# Reading a Nanobody Interface on a Phage Stopper Protein

Let's start with an arginine. It is the only helical residue in the patch this talk is about, a long, positively charged side chain beside strands and loops. The patch belongs to the head-to-tail stopper of a Reyvirus, a protein from the connection between a phage's head and its tail. The binder is a nanobody of 122 residues, numbered straight along the chain.

Target sequence: MADGFAFPYMVQTYSTVLDSWYDGSTWQDIRDASVALRDTARRTAANTEKRIVYRVPGSTEYGRDSRESLHIVWQGKRVPDWLGQSVASN

Starting binder: QVQLAESGGGLVQAGGSLRLSCAASGRLFSSNAAGWFRQAPGKERDFVAGIIDGGTQIYYADSVKGRFTITRDNYKNTLYLQMDSLKPEDTAVYYCKGAEYDRSTGDLTDVWGQGTLVTVSS

Predicted complex (target, then binder):
């Protein structure tokens, strides 16, 4: 894949077995990612941390590398009603 | 409550191999995630290897990748850690970890084994 991810939003779940976040589905926009996050929440335990991150591709500069970065869009145990909701436009 | 029991630890020379087992006893409500941790003297307990997502995703700490292999026998409800090319730095108490779904709260609760000592001599 070239610069920029086609599906930059990613659902992640925290695993105490891994002591780390692990990757779930990826999406083009926040609305679809939020639907997927809510579906994940229904299938995981109530106390499981989950989140949506926005992935920014890494870069290579002369004499150094940089890795993909993840920007937290939302994180928590209970998904709020407002997440991913559309606002009507003119 | 599910109990986890590790076995297979012992003394082995560097370059040697050991196979750890972790048997679950009692009733399991959730077994889609399980893993191995270790704690060396004076250090924090560190992740070694884990199986998640019903066994379809397997993860290793960088320090053991290529040398250790985690497997799961669903019929025997047993988790294994094959440890090859052992080094003195692998000396630690090894712990099995799983998670149990609590039907009354809807929460996952971590379950730990008692640990098994692995000593790797030079």
């Amino acid at each position: 894949m070239a610069d920029g991810f086609a599906f930059p939003y990613m659902v992640q779940t925290y695993s105490t077995v891994l002591d780390s976040w692990y990757d779930g589905s990826t999406w083009q926009d926040i609305r679809d990612a939020s639907v997927a996050l809510r579906d994940t929440a229904r299938r995981t335990a109530a106390n499981t941390e989950k989140r949506i991150v926005y992935r920014v591709p890494g870069s290579t500069e002369y004499g150094r590398d940089s890795r993909e970065s993840l920007h937290i869009v939302w994180q928590g145990k209970r998904v709020p009603d407002w997440l991913g909701q559309s606002v009507a436009s003119n | 409550q599910v109990q986890l029991a590790e076995s297979g630890g012992g003394l082995v020379q560097a370059g040697g191999s050991l196979r750890l087992s972790c048997a679950a006893s009692g009733r399991l409500f959730s077994s889609n995630a399980a893993g191995w941790f270790r704690q060396a003297p004076g250090k924090e307990r560190d992740f070694v290897a884990g199986i998640i997502d019903g066994g379809t995703q397997i993860y290793y700490a960088d320090s053991v990748k290529g040398r250790f292999t985690i497997t799961r026998d669903n019929y025997k409800n047993t988790l294994y850690l094959q440890m090859d090319s052992l080094k003195p730095e692998d000396t630690a108490v090894y712990y099995c970890k799983g998670a149990e779904y609590d039907r009354s709260t809807g929460d996952l609760t971590d379950v730990w084994g008692q640990g098994t000592l692995v000593t790797v001599s030079s």

That arginine is R43 of the target. Near it lie the strand residues Y14, S15, D19, Y22 and D23, and two loop stretches, T16 to L18 and T44 to T48. The binder reaches out with three loops, CDR1, CDR2 and CDR3. Its starting form had no reliable modelled pose, so we could not say what touched what.

Everything here, structures and outcomes alike, was computed; nothing has been tested at the bench. Each mutant was compared with the best design so far, which I'll call the template. Each heading gives the change, so try calling the result before reading on.

## 1. A33→R

Versus the template, A33→R was predicted to bind worse, so the starting design stayed. The change put a long, positively charged side chain in CDR1 where a small alanine had been. Neither version had a trustworthy pose, so the contacts could not tell us why.

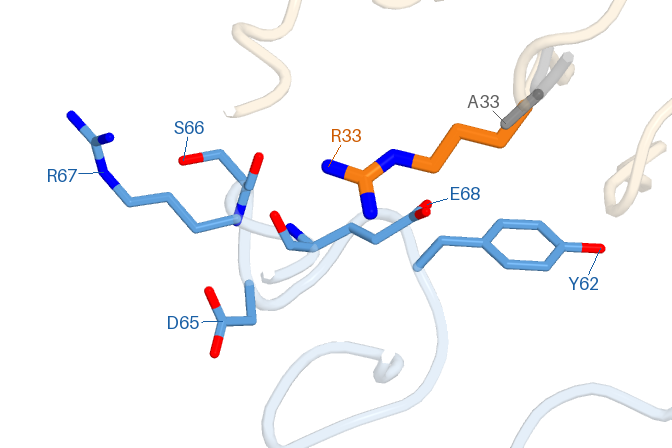
A33→R in close-up, old binder laid onto the new pose, with old side chain gray, new one orange, and target residues Y62, D65, S66, R67 and E68 blue. In every panel, a dashed line is a polar contact in that particular model; the description keeps to bonds found in a majority of the models.

## 2. G50→D/I52→L/G106→K/L108→G

Computed G50→D/I52→L/G106→K/L108→G against the template; the predicted outcome was negative for binding, and the template was kept. Two changes fell in CDR2 and two in CDR3. Two glycines gained charged side chains, while L108 lost its side chain altogether. With no dependable pose before or after, we could not divide the blame.

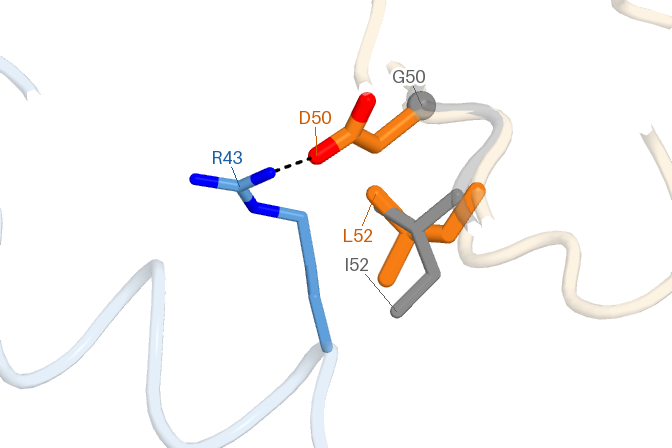
I52→L and G50→D in close-up, old binder laid onto the new pose, with target residue R43.

## 3. I52→Y

Owing to I52→Y, the predicted complex strengthened greatly, and Y52 went into the template. For the first time there was an interface to read. From CDR2, Y52 hydrogen-bonded to target T13 and rested against S15 and Y22. Tyrosine brings both an aromatic ring and a hydroxyl, where isoleucine is purely greasy. That mix probably suited a spot holding both polar and aromatic residues.

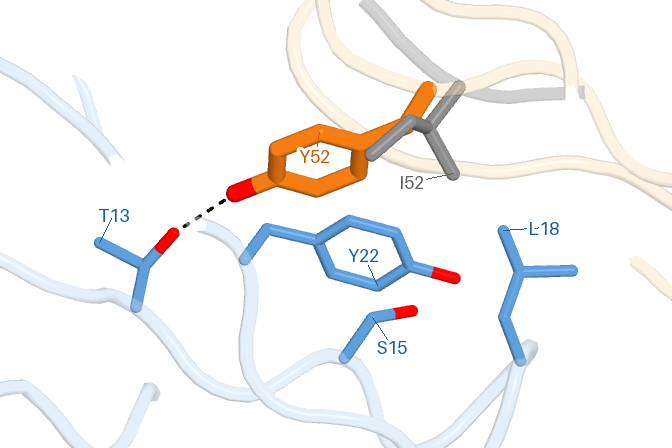
I52→Y in close-up, with target residues T13, S15, L18 and Y22.

## 4. G50→P

The G50→P form of the binder was predicted to grip the target far less tightly, so G50 stayed. In the template, this CDR2 glycine only grazed target L18. The mutant had no reliable pose, so its contacts could not be read. Proline is bulkier than glycine, and there was probably little spare room here.

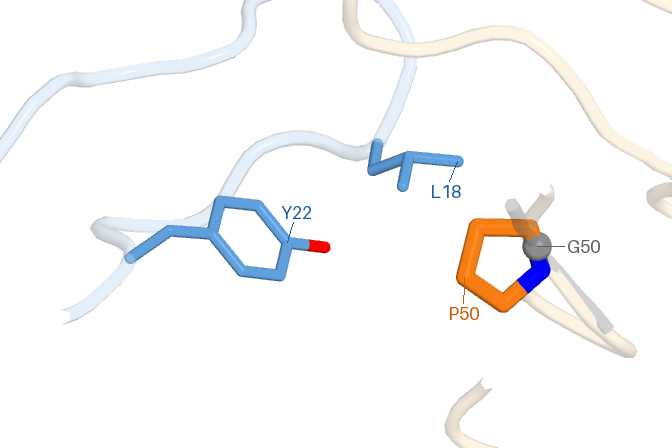
G50→P in close-up, the mutant laid onto the earlier pose, with target residues L18 and Y22.

## 5. S31→D/N32→E/Y101→R

When we introduced S31→D/N32→E/Y101→R, what we saw was steady predicted binding, about level with the template, which was left unchanged. None of the three original residues had a lasting contact with the target. Afterward, E32 in CDR1 lay against T44 and R101 in CDR3 lay against A45, while D31 still touched nothing steadily. The new contacts were probably too peripheral to matter much.

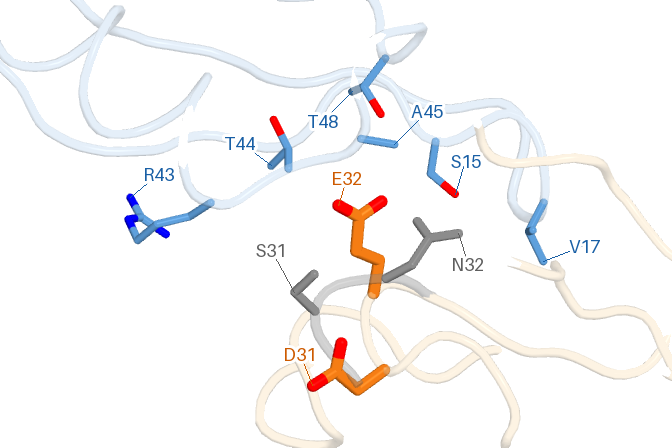
N32→E and S31→D in close-up, with target residues S15, V17, R43, T44, A45 and T48.

## 6. D110→W

Versus the template, D110→W was predicted to bind far worse, and D110 was retained. This CDR3 aspartate had hydrogen-bonded to target T16 and sat against T16 and V17. The mutant gave no pose we could trust. Tryptophan is much larger than aspartate and carries no charge, so it was probably a poor fit for the same small space.

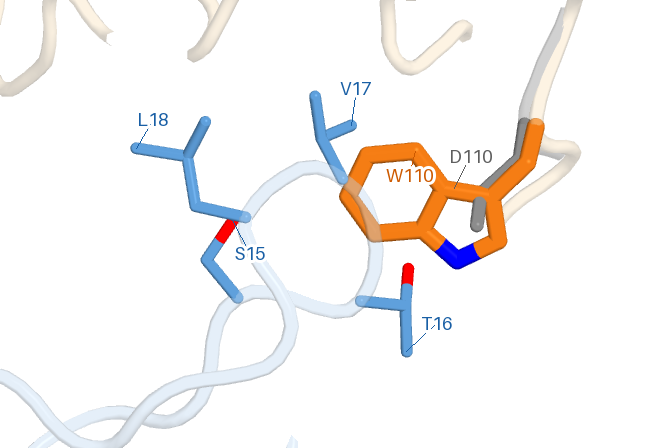
D110→W in close-up, the mutant laid onto the earlier pose, with target residues S15, T16, V17 and L18.

## 7. K97→Y/G106→F/D110→L

Computed K97→Y/G106→F/D110→L against the template; the predicted outcome was strongly negative for binding, and none of the changes was kept. All three sites are in CDR3. K97's side chain had hydrogen-bonded to the backbone of T16 and V17, G106 had paired backbone to backbone with A46, and D110 had held T16. The mutant's pose was unreliable. Leucine's side chain cannot hydrogen-bond, so the D110 contact with T16 was probably one casualty, but the trial did not separate the three.

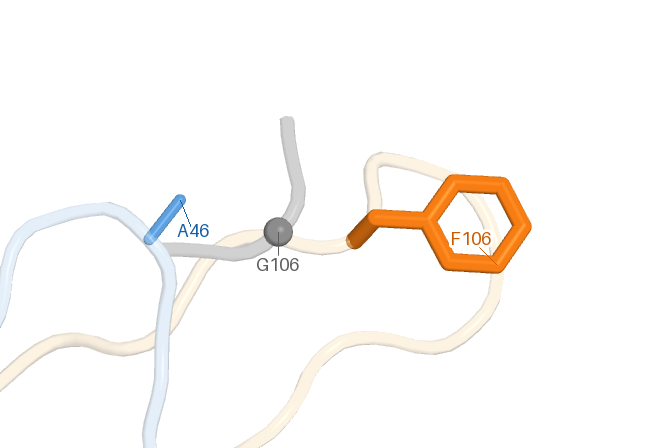
G106→F in close-up, the mutant laid onto the earlier pose, with target residue A46.

## 8. G50→N

Owing to G50→N, the predicted complex weakened greatly, and the template kept its glycine. We were back at the CDR2 position that brushes L18. Asparagine is polar and fairly modest in size, but still larger than glycine. The mutant had no dependable pose; as with proline, crowding is the likeliest simple reading.

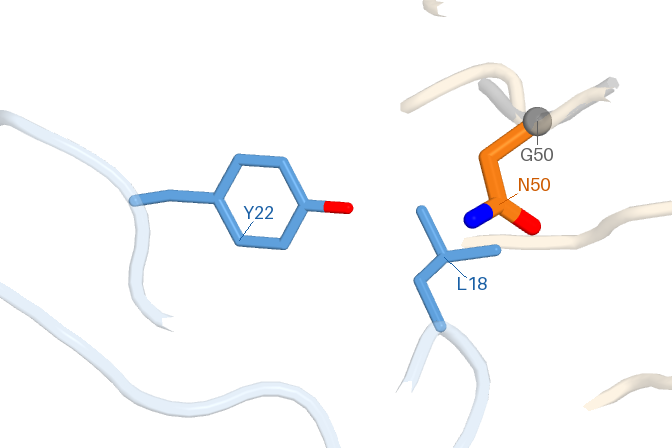
G50→N in close-up, the mutant laid onto the earlier pose, with target residues L18 and Y22.

## 9. Y52→L/K97→M/G98→Y/G106→L

The Y52→L/K97→M/G98→Y/G106→L form was predicted to grip the target far less tightly, so the template stood. Before the changes, Y52 served T13, S15 and Y22, K97 held the backbone of T16 and V17, G98 skimmed V17, and G106 paired with A46. No reliable pose came back. Leucine and methionine cannot replace the side-chain hydrogen bonds of Y52 and K97, which probably hurt. The share owed to each change remained unknown.

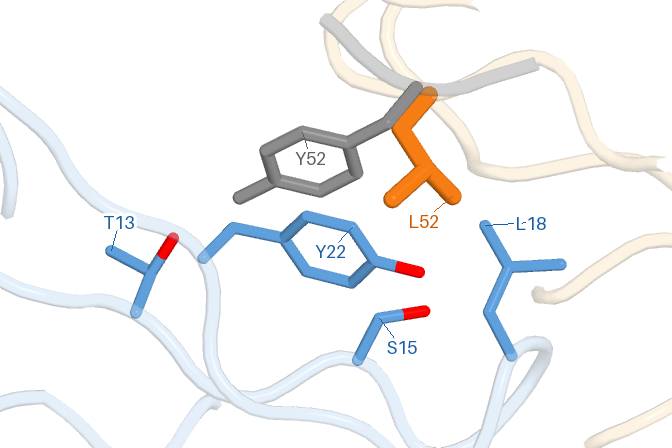
Y52→L in close-up, the mutant laid onto the earlier pose, with target residues T13, S15, L18 and Y22.

## 10. Y52→V/K97→E/D107→S

When we introduced Y52→V/K97→E/D107→S, what we saw was far looser predicted binding, and the template went on unchanged. Y52 and K97 had the contacts just described, and D107 in CDR3 lay against target N47. Again, the mutant's pose could not be trusted. K97→E reversed a charge, so the lysine's bonds to T16 and V17 were probably lost, but that was one change among three.

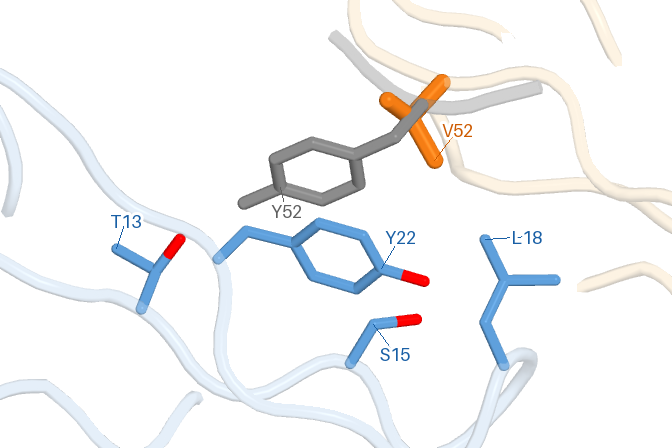
Y52→V in close-up, the mutant laid onto the earlier pose, with target residues T13, S15, L18 and Y22.

## 11. S31→D/N32→E/D53→P/L108→N

Versus the template, S31→D/N32→E/D53→P/L108→N was predicted to bind better, and all four changes were carried forward. In CDR2, D53 had touched nothing steadily; P53 rested against target Y22. N108 kept what L108 had, contact with A45 and a backbone hydrogen bond to N47. D31 and E32 had no lasting contact. Nearby, Y52 exchanged its bond to T13 for one to S20 and also met L18. Swapping a charged side chain for a greasy one beside Y22 probably helped, though D53→P was never tried alone.

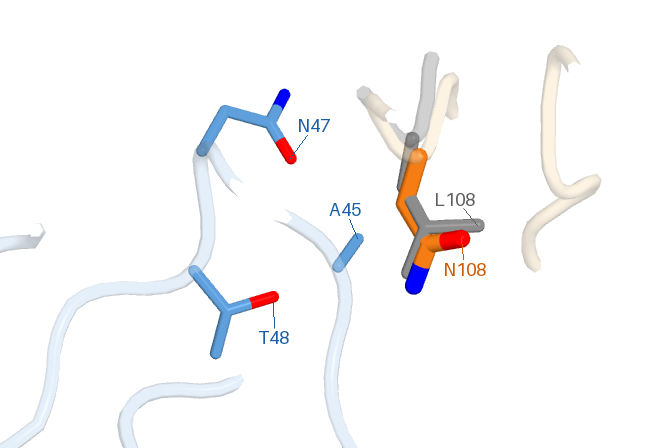
L108→N in close-up, with target residues A45, N47 and T48.

## 12. A34→L/G98→M/D107→Q

Computed A34→L/G98→M/D107→Q against the template; the predicted outcome was negative for binding, and the template was kept. L34 and M98 made the same glancing contacts as before, with V17 and, for position 34, L18 too. D107's side chain had hydrogen-bonded to the backbone of N47; Q107 still lay against N47 but lost that bond. Glutamine is longer than aspartate and uncharged, which may be why, yet the loss need not account for the whole result.

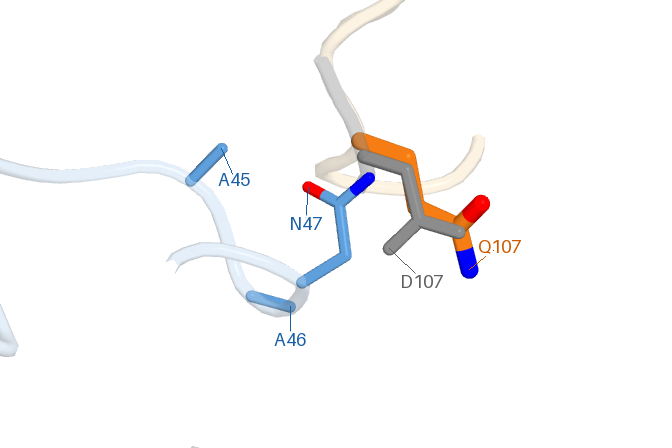
D107→Q in close-up, with target residues A45, A46 and N47.

## 13. A33→L/A99→T/D107→E/D110→E

Owing to A33→L/A99→T/D107→E/D110→E, the predicted complex weakened greatly, and nothing was carried over. A33 had sat against L18, A99 had grazed V17, D107 had held N47, and D110 had held T16. The mutant left no reliable pose. Both acids kept their charge, but all four new side chains were larger than the old ones, so crowding is plausible. The trial could not say where.

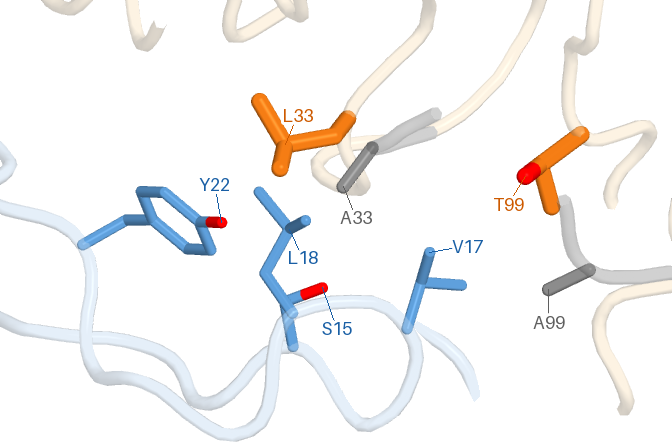
A33→L and A99→T in close-up, with target residues S15, V17, L18 and Y22.

## 14. A34→V/G54→F/Y101→R

The A34→V/G54→F/Y101→R form was predicted to grip the target about as tightly as the template, which remained in place. V34 touched V17 and L18 as lightly as A34 had. F54, in CDR2, just reached R43. R101 kept Y101's contact with A45 and added T44. Elsewhere, E32 and A33 gained V17, while Q57 lost D23 and D107 lost its bond to N47. Gains and losses probably offset each other.

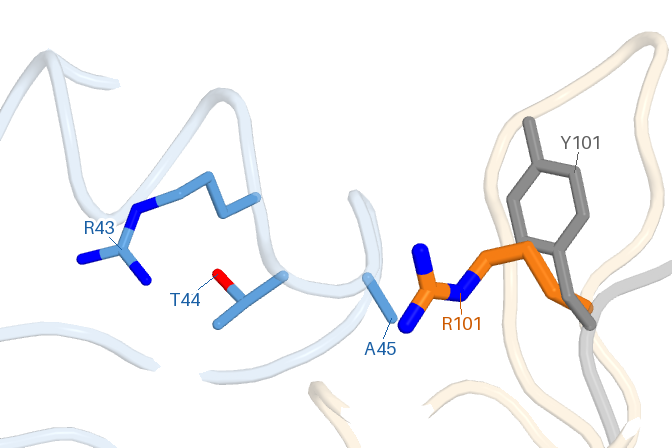
Y101→R in close-up, with target residues R43, T44 and A45.

## 15. S30→D/G54→F/Y101→R

When we introduced S30→D/G54→F/Y101→R, what we saw was steady predicted binding, about equal to the template, which did not change. D30 and F54 found no lasting contact. R101 again touched T44 as well as A45, and D107 again lost its bond to the N47 backbone. Arginine's length probably explains the extra reach to T44, but it bought no clear advantage.

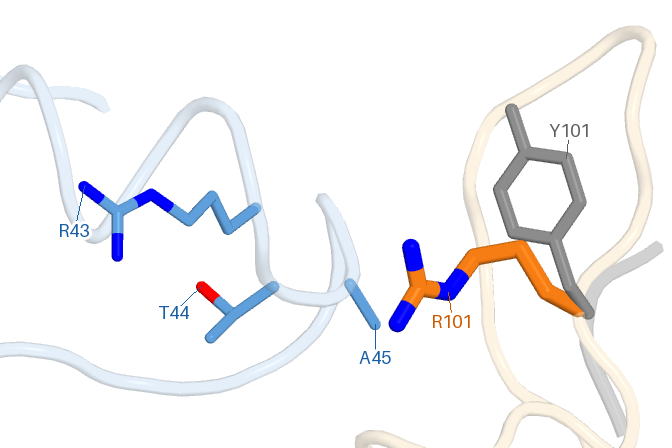
Y101→R in close-up, with target residues R43, T44 and A45.

## 16. F29→A/A34→V/G54→F

Versus the template, F29→A/A34→V/G54→F was predicted to bind better, and all three changes were adopted. Position 29 had no steady contact before or after, and V34 still only skimmed V17 and L18. F54 now lay against T44. In CDR1, D31 met T44 and hydrogen-bonded to the backbone of A45, while E32 reached S15. Q57 lost D23. The phenylalanine's greasy surface probably contributed at T44, but G54→F had been flat in two other combinations, so it can't take the credit alone.

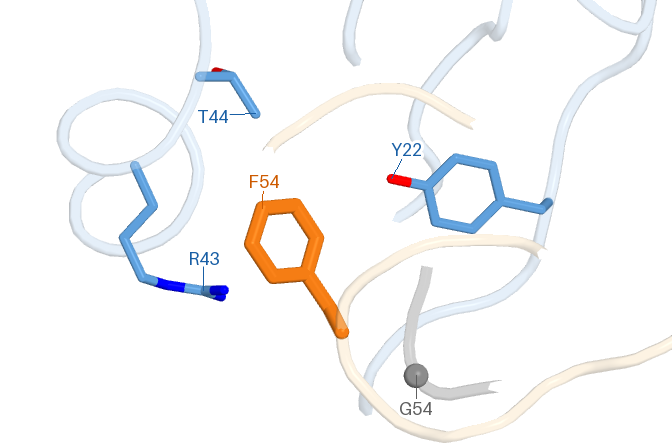
G54→F in close-up, with target residues Y22, R43 and T44.

## 17. G35→K/F54→V/Y101→R/D110→Y

Computed G35→K/F54→V/Y101→R/D110→Y against the template; the predicted outcome was strongly negative for binding, and the template held. G35 had brushed V17 and L18, F54 had covered T44, Y101 had met A45, and D110 had held T16. The mutant's pose was unreliable. Tyrosine is much larger than aspartate, so position 110 is a likely source of trouble, but lysine at 35 was also a big addition.

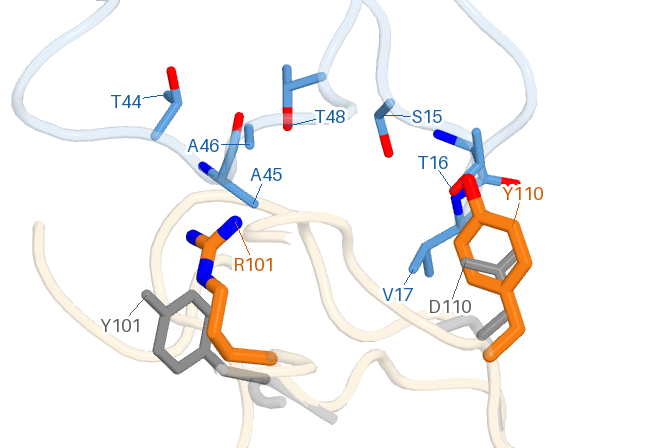
D110→Y and Y101→R in close-up, the mutant laid onto the earlier pose, with target residues S15, T16, V17, T44, A45, A46 and T48.

## 18. Y52→V/Y101→F/D110→N

Owing to Y52→V/Y101→F/D110→N, the predicted complex strengthened, and the three changes joined the template. V52 kept Y22 but gave up S15, L18 and the bond to S20. F101 stayed against A45. N110 kept D110's contacts with T16 and V17 and added a side-chain hydrogen bond to the T16 backbone. Asparagine is close to aspartate in size and still polar, which probably let it keep its place. The changes were not separated.

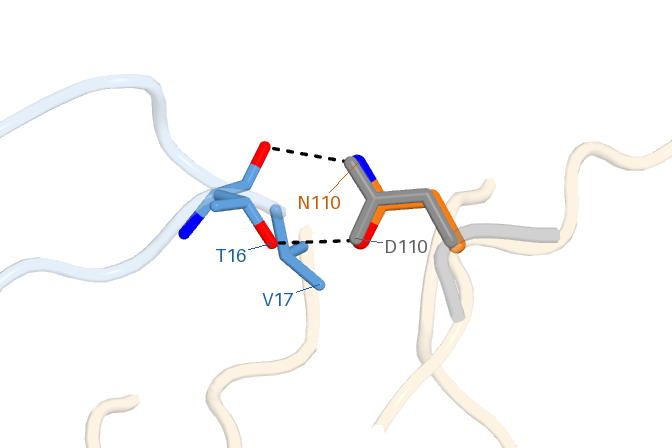
D110→N in close-up, with target residues T16 and V17.

## 19. D31→S/F101→E/N108→D/N110→D

The D31→S/F101→E/N108→D/N110→D form was predicted to grip the target less tightly, so the template stayed as it was. S31 only skimmed R43, T44 and A45, without D31's bond to the A45 backbone. E101 lost A45. D108 matched N108's contacts, while D110 lacked N110's bond to the T16 backbone. E32 gained a bond to the backbone of V17, evidently not enough to compensate. Serine is shorter than aspartate, which probably explains its weaker hold.

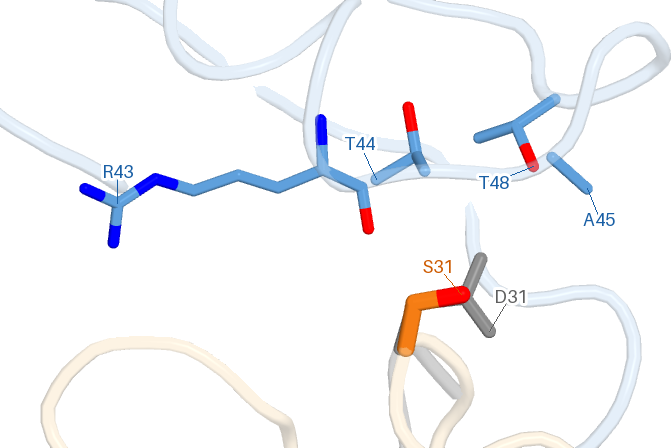
D31→S in close-up, with target residues R43, T44, A45 and T48.

## What this target wants from a binder

The best design overall was the template from mutant 18, predicted to bind far better than the start.

Final binder: QVQLAESGGGLVQAGGSLRLSCAASGRLASDEAVGWFRQAPGKERDFVAGIVPFGTQIYYADSVKGRFTITRDNYKNTLYLQMDSLKPEDTAVYYCKGAEFDRSTGDNTNVWGQGTLVTVSS

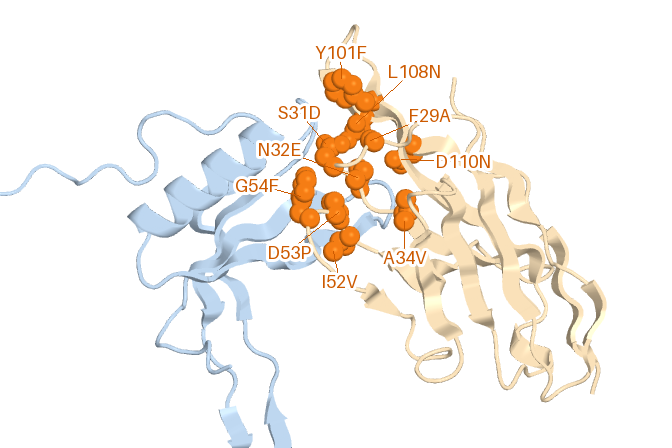
The whole final complex, target pale blue and binder pale orange, with side chains that differ from the start as orange spheres.

The predictions favor a CDR3 that holds both target loops. At 110 they favor a small polar side chain facing T16: asparagine sat in the best design, aspartate served before it, and every set with a larger residue there fell far behind. K97 bonds to the backbone of T16 and V17, and its replacements appeared only in failing sets, so keeping the lysine is sensible but not proven. The same caution covers G106, which pairs with A46, and D107, which lies against N47. N108 meets A45 and N47.

In CDR2, keep glycine at 50; proline and asparagine each failed badly alone. Near Y22, the final design used V52, P53 and Y59. Tyrosine at 52 gave the first large gain, yet valine later worked in company, so the ring is not essential in every background. F54 lay against R43 in the final model, though its benefit depended on its partners.

In CDR1, the predictions favor acids at 31 and 32, where D31 reached T44 and A45, and E32 reached S15, T16 and V17. Keep 33 small, since arginine lost ground alone and leucine failed in a set. At 101, an aromatic suits A45; arginine was mostly neutral, and glutamate lost the contact.

Above all, avoid bulk at 50 and 110, and be wary of giving up K97's charge.